# Shaping a minibinder for a Thermoleophilia phosphoesterase

The surface this binder covers is a largely hydrophobic patch on a phosphoesterase from Thermoleophilia, formed by two helices and neighbouring loops, with acidic side chains at its edge. All structures and binding outcomes here come from computation, and none from experiment.

Target sequence: MRIAVISDTHMPKGDRVLPAECVERCSAADVILHGGDINDLATLDAIRALGPPVHAVWGNNCTDEVRAQIPKELVVELGGVQVGMIHIGGPAARRPERLEERFPGCGLVIFGHSHVPEHVITAAGTHVLNPGSPTERRRAPHCAMATVEISGGAVARVEIHPIV

Starting binder, 70 residues: MNKTEFKEFLLFFAGLLKEALKKKGETREAVRYFIKKEEKIPLVKEGKEIFDKMSDEEIEEAVEVVRKRQ

A model of the two together, with the target as the first chain:
Amino acid sequence: MRIAVISDTHMPKGDRVLPAECVERCSAADVILHGGDINDLATLDAIRALGPPVHAVWGNNCTDEVRAQIPKELVVELGGVQVGMIHIGGPAARRPERLEERFPGCGLVIFGHSHVPEHVITAAGTHVLNPGSPTERRRAPHCAMATVEISGGAVARVEIHPIV
Amino acid sequence: MNKTEFKEFLLFFAGLLKEALKKKGETREAVRYFIKKEEKIPLVKEGKEIFDKMSDEEIEEAVEVVRKRQ
Repeated sequence: MRIAVISDTHMPKGDRVLPAECVERCSAADVILHGGDINDLATLDAIRALGPPVHAVWGNNCTDEVRAQIPKELVVELGGVQVGMIHIGGPAARRPERLEERFPGCGLVIFGHSHVPEHVITAAGTHVLNPGSPTERRRAPHCAMATVEISGGAVARVEIHPIV
Repeated sequence: MNKTEFKEFLLFFAGLLKEALKKKGETREAVRYFIKKEEKIPLVKEGKEIFDKMSDEEIEEAVEVVRKRQ
């Protein structure tokens, strides 16, 4: 199972559009995960219409219409792995452990908000991932997205893709 | 999808459309190339239906919206 992971697209503000390689990865995936700050309903519906099923959480910049359609946080089973999602992961100190505790039984936890790509595996083996933003770099070294491969009921690979 | 929505459709795919515009010198051919390349995407299939009914002038007007966003 191949998962495309994006967050903090902040569309359509600032004339932001998904980069071509982001669209290609998302449309070719089995599932799309969006870690929040989408922002409007037209953007969410366009992402849904790329083909794969979409699981998304709202972020602090999402419109009221988006917040009415998707949850603040979620857990979904993908390829035999429980996947937790929340937009705001909290303070950086011990964040992987705190997110693991918030999402018990999850093998993968997705967060966003900072726009900083980050992948950490906890001592217990939980993957904690921020894909960055494909459209807004802020303090990150580059725009980014992620892909996750699930195989044999486990997270087999996590890859952060710089978007230059 | 209507003609206003077609402009928003092209804006959503602006990255792919700009790549197609670099490869094809004519506007209608660039949009046709993009649509063919991405034809498996459900949203692109919807865009194709209105694209097939649009005049050259209507297509040029819609693509100009994408060009002006840069």

The binder's first helix lays Phe12, Phe13, Ala14 and Leu16 across the patch. Its Ile41, Pro42 and Leu43 cover the area around target Ala49 and Leu50, while its Lys37 and Arg69 form salt bridges with target Glu24 and Asp15, respectively. Each trial alters the baseline, meaning the best design so far, and is compared with it.

## Trial 1: E19Q and E38H

What happens when E19Q and E38H replace glutamates in the binder's first and second helices?

Predicted affinity rises sharply. Both glutamates sit near the like charge of target Glu24, whereas the new Gln19 just grazes target Ala20 and His38 grazes Glu24. Binder Pro42 also gains contact with target Ala49. Relief of repulsion is the likely cause, though neither substitution is tested alone. Both enter the baseline.

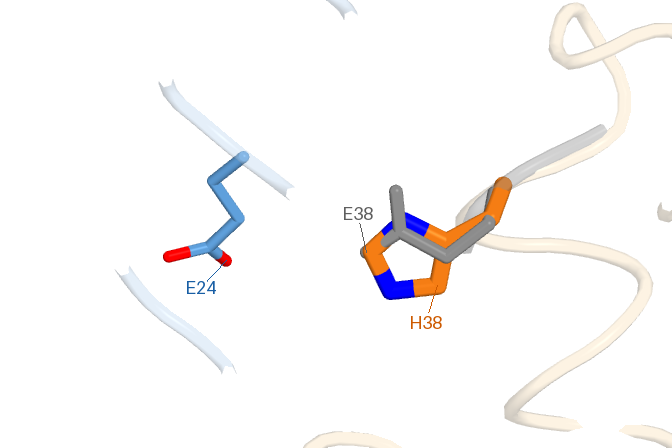
E38H beside target Glu24, with the old side chain gray, the new one orange and the target blue. Each close-up shows one of several predicted models, with close polar atoms joined by dashes; only those that persist from model to model count as bonds in the text.

## Trial 2: F12V and P42L

How does the binder fare with F12V in its first helix and P42L in its third?

The modelled interface deteriorates severely, and the baseline stays. Binder Phe12 nestles among target Met11, Leu18, Ala46, Ile47 and Leu50, and Pro42 meets target Ala49 and Gly51. The variant cannot be placed reliably, so its contacts are unknown. Valine may underfill the hydrophobic pocket, though losing the rigid proline could also matter.

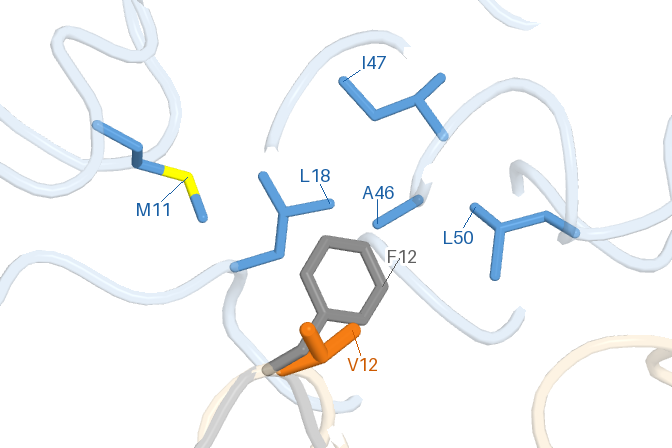
F12V overlaid on the baseline pose, among target Met11, Leu18, Ala46, Ile47 and Leu50.

## Trial 3: F12Y, F13E, G15S and H38D

What do F12Y, F13E, G15S and H38D do together?

The variant is predicted to bind far more weakly and is dropped, with no dependable position on the target. Binder Phe13 normally covers target Val23 and Leu50, an unlikely home for glutamate. Tyr12 adds a hydroxyl to the binder's pocket-filling ring, Ser15 adds bulk near target Ala20, and Asp38 may restore repulsion from target Glu24.

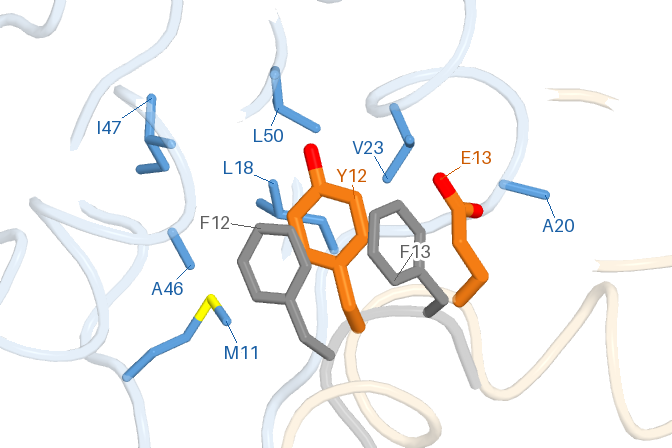
F12Y and F13E overlaid on the baseline pose, near target Met11, Leu18, Val23 and Leu50.

## Trial 4: L16F and T27V

What follows from L16F in the first helix and T27V in the second?

Predicted affinity falls, so the baseline holds. Binder Phe16 meets target Ala20, Val23 and Glu24 just as leucine does, and binder position 27 has no lasting target contact either way. Binder Phe12 loses touch with target Ile47, suggesting a shift in fit that either substitution could cause.

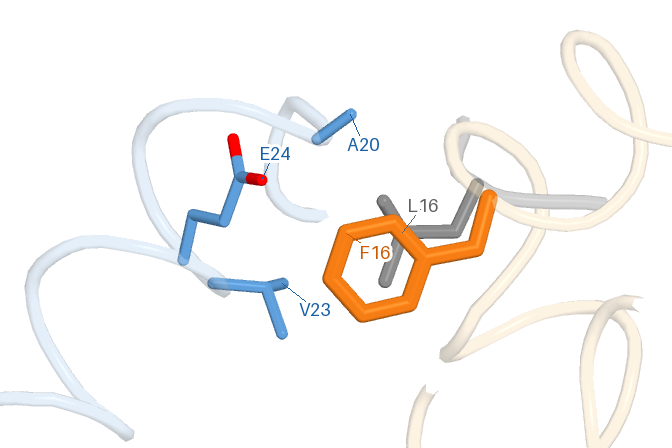
L16F beside target Ala20, Val23 and Glu24.

## Trial 5: A14Y, L16F, L43Y and R67K

What if L16F comes with A14Y, L43Y and R67K?

The modelled interface improves, and all four substitutions are carried forward. Binder Tyr14 retains the contact with target Val17, and Phe16 those with target Ala20, Val23 and Glu24. Binder Tyr43, like leucine, rests on target Ala46 and Ala49 and shares a backbone hydrogen bond with the latter. Binder position 67 stays out of steady contact.

Elsewhere, binder Leu11 now reaches target Val17, and binder Gln70 hydrogen-bonds to the backbone of target Asp15. The larger rings may cover the patch more fully, but no single one can take the credit.

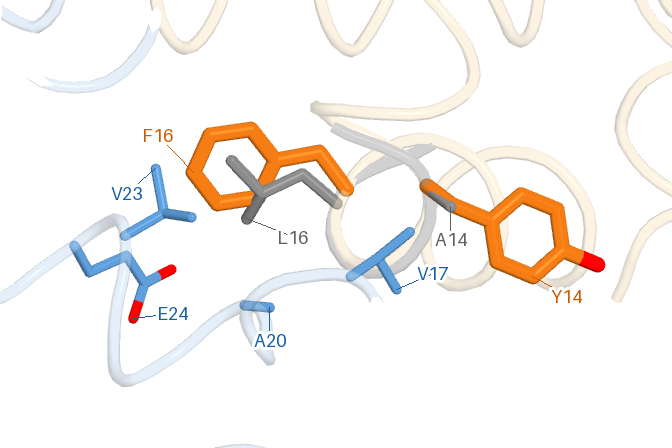
L16F and A14Y with target Val17, Ala20, Val23 and Glu24.

## Trial 6: L11F, F16A, Y43F and R69M

Where do L11F, F16A, Y43F and R69M take the design?

Predicted affinity falls steeply, no credible complex emerges, and the baseline is unchanged. Alanine probably cannot span target Ala20, Val23 and Glu24 as binder Phe16 does, and methionine cannot form Arg69's salt bridge to target Asp15. The effects of a new ring near target Val17 and a missing hydroxyl at binder position 43 cannot be separated from these.

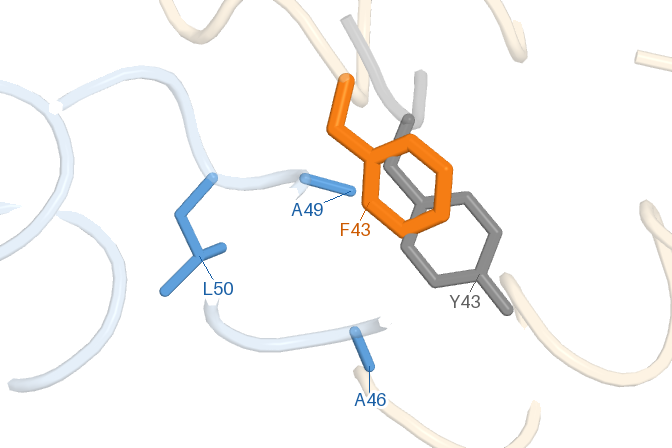
Y43F beside target Ala46, Ala49 and Leu50.

## Trial 7: F13Y, F16W, I41K and Q70E

How does the interface respond to F13Y, F16W, I41K and Q70E?

It deteriorates greatly in the model, leaving the binder's placement uncertain, and nothing is kept. Binder Ile41 lies in a loop against target Ser27 and Leu50, where lysine's charge may be unwelcome. Larger rings at binder positions 13 and 16 could crowd target Val23, and replacing Gln70 puts an acid near target Asp15.

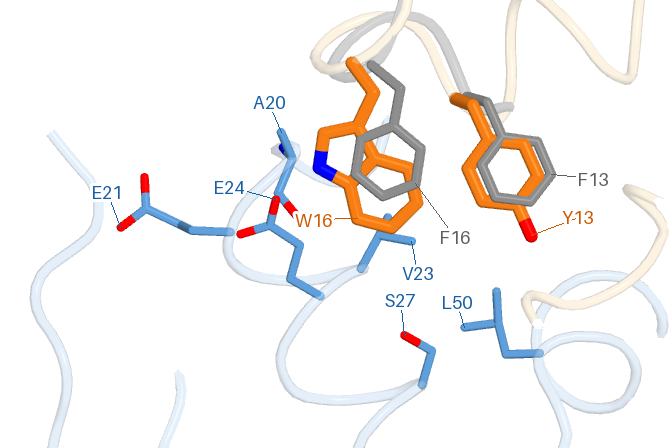
F16W and F13Y overlaid on the baseline pose, near target Ala20, Val23, Glu24 and Leu50.

## Trial 8: L11Q and Y43R

What comes of pairing L11Q with Y43R?

Much weaker binding is predicted, and the pair is set aside. Binder Leu11 contacts target Val17, and Tyr43 covers target Ala46 and Ala49. The variant finds no convincing position, plausibly because these nonpolar side chains offer little to an amide or a charge.

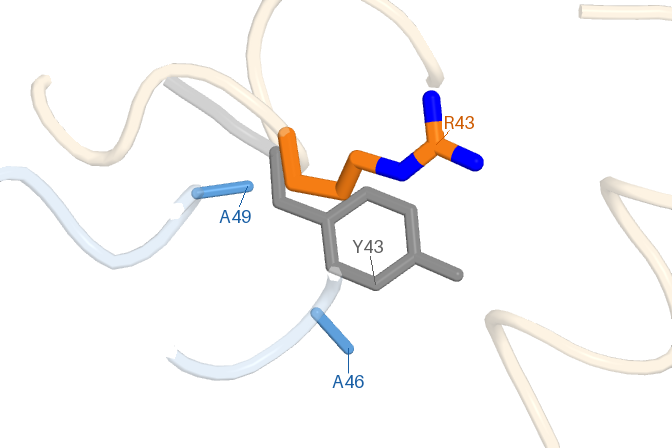
Y43R overlaid on the baseline pose, beside target Ala46 and Ala49.

## Trial 9: Y14A and Q19T

What is the effect of Y14A and Q19T, both in the first helix?

Predicted affinity falls a long way, so the baseline stands. Binder Ala14 only brushes target Val17, where tyrosine sits snugly, and Thr19 loses glutamine's faint contact with target Ala20. The binder also loses Leu11's contact with Val17 and Gln70's hydrogen bond to target Asp15. Both appeared alongside Tyr14, which suggests, without isolating it, that this ring helps seat the binder on the target loop.

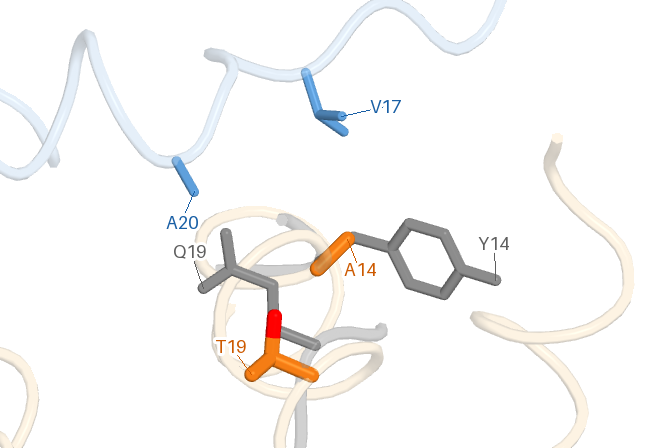
Y14A and Q19T with target Val17 and Ala20.

## Trial 10: F12I, F13R, Y14H and Q70M

How do F12I, F13R, Y14H and Q70M play out?

The modelled interface deteriorates badly, with no trustworthy arrangement, and all four are discarded. Three adjacent binder rings that cover target residues including Val17, Leu18, Val23 and Leu50 change at once, as does the residue bonded to target Asp15's backbone. Lost hydrophobic coverage is a reasonable guess at the cause.

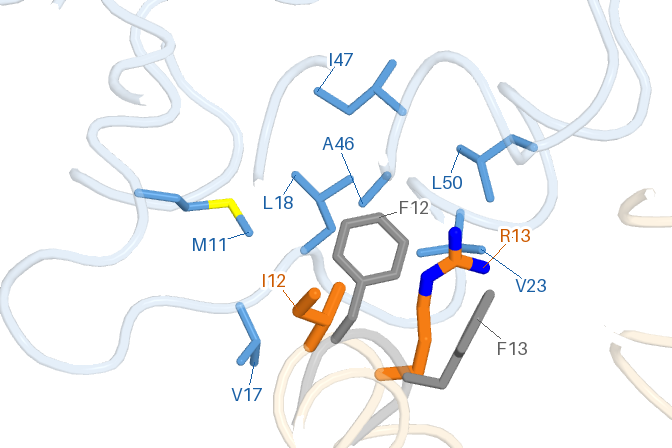
F12I and F13R overlaid on the baseline pose, near target Met11, Leu18, Val23 and Leu50.

## Trial 11: F16Y and R69I

What changes with F16Y in the first helix and R69I in the fourth?

The design is predicted to bind far more weakly and is not retained. Binder Tyr16 still rests on target Ala20 and Val23 and adds hydrogen bonds to Glu24's backbone and side chain. Binder Ile69 touches target Asp15, but the salt bridge is gone. The new bonds may not repay that loss or the cost of stripping water from the hydroxyl.

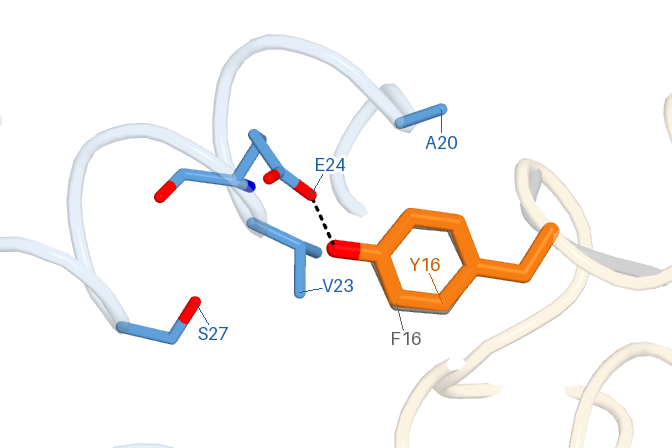
F16Y beside target Ala20, Val23, Glu24 and Ser27.

## Trial 12: I50Q and E60K

What about I50Q and E60K, in the binder's third and fourth helices?

Predicted affinity rises, and both join the baseline. Neither position has a lasting target contact before or after, so contacts do not explain the gain. A more positive binder might suit the site's acidic edge.

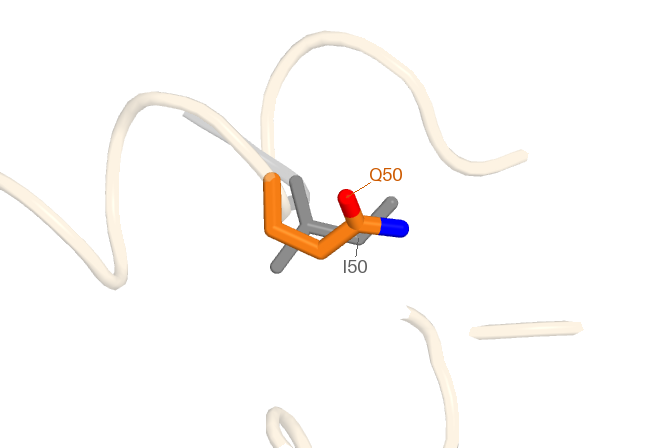
I50Q on the binder, with no target residue close enough to draw.

## Trial 13: F16E and Y43L

How does the design respond to F16E with Y43L?

Its predicted affinity plunges, its placement becomes unreliable, and the baseline remains. Leucine at binder position 43 contacts target Ala46 and Ala49 in earlier baselines, so suspicion falls mainly on Glu16. It would replace a ring over target Ala20 and Val23 with a negative charge beside target Glu24.

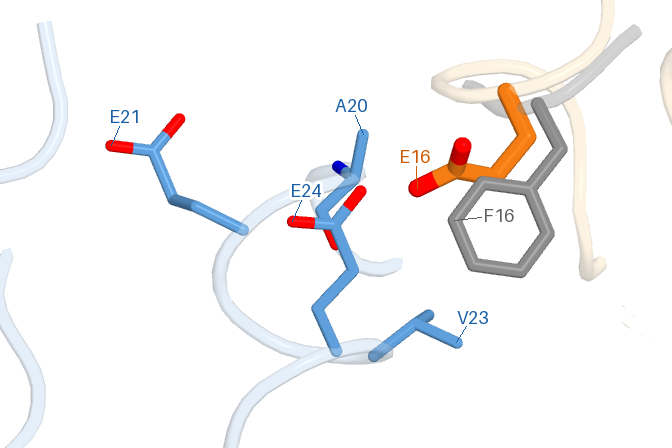
F16E near target Ala20, Glu21, Val23 and Glu24.

## Trial 14: Y14A, Q19F, Y43W and Q70N

What results from Y14A, Q19F, Y43W and Q70N?

The modelled interface deteriorates sharply, its contacts cannot be assigned, and none is adopted. The binder loses its ring over target Val17, and asparagine may be too short to reach target Asp15's backbone. Added bulk near target Ala20, Ala46 and Ala49 could also contribute.

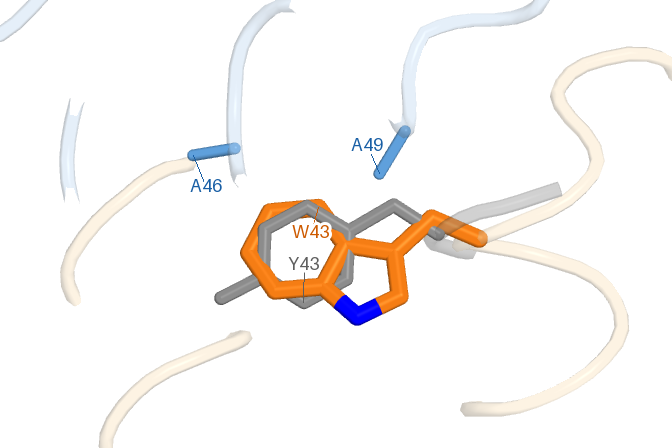
Y43W beside target Ala46 and Ala49.

## Trial 15: L11M, I41V, Y43W and R69K

What do the chemically similar replacements L11M, I41V, Y43W and R69K yield?

Far weaker binding is predicted, with no well-defined complex, so the baseline persists. Each alters a contacting residue, facing target Val17, Leu50, Ala49 and Asp15 in turn. Shape and reach appear to matter beyond chemical class, although the responsible substitution is unknown.

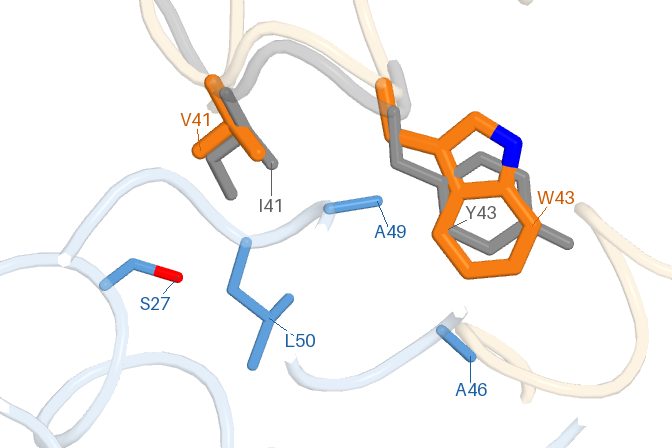
Y43W and I41V with target Ser27, Ala46, Ala49 and Leu50.

## Trial 16: F12R and Y14M

What happens with F12R and Y14M?

Predicted affinity falls heavily, and neither is kept. The variant has no reliable docked position. Arginine would bring a charge into the nonpolar pocket that binder Phe12 fills, while methionine removes the ring against target Val17.

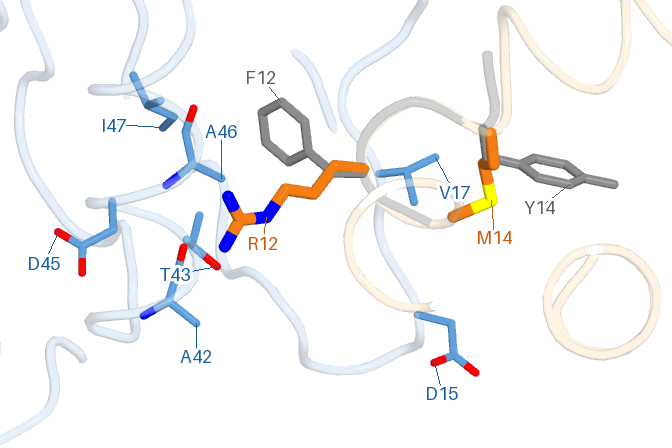
F12R and Y14M overlaid on the baseline pose, near target Asp15, Val17, Ala46 and Ile47.

## The resulting design

The best design comes from trial 12 and carries A14Y, L16F, E19Q, E38H, L43Y, I50Q, E60K and R67K. Its interface is modelled with confidence, and it is predicted to bind far more tightly than the starting binder.

Final sequence: MNKTEFKEFLLFFYGFLKQALKKKGETREAVRYFIKKHEKIPYVKEGKEQFDKMSDEEIKEAVEVVKKRQ

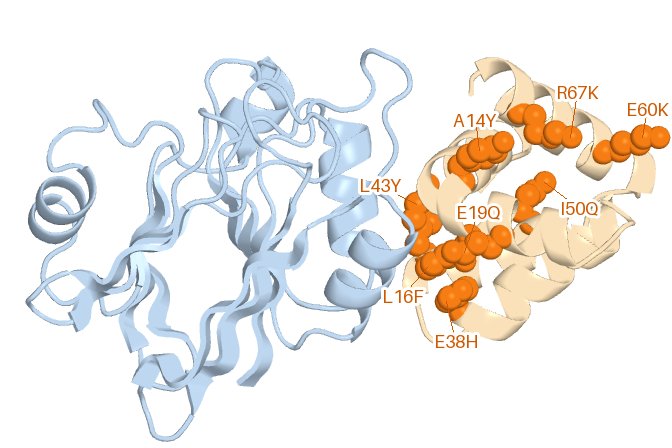
The whole final complex, with the target pale blue, the binder pale orange and side chains that differ from the start as orange spheres.

## What this target wants from a binder

The predictions favor an aromatic, hydrophobic face. Binder Phe12 fills the pocket lined by target Met11, Leu18, Ala46, Ile47 and Leu50, with Phe13 and Phe16 around target Val23. Binder Leu11 and Tyr14 cover target Val17, while Ile41, Pro42 and Tyr43 wrap the area around target Ala49 and Leu50.

At the edge, they favor binder Arg69 and Gln70 facing target Asp15, and non-acidic residues at binder positions 19 and 38. They disfavor acids near target Glu24, charges on the hydrophobic patch, and shrinking the central rings. Because every trial combines substitutions, these preferences for individual positions remain inferences.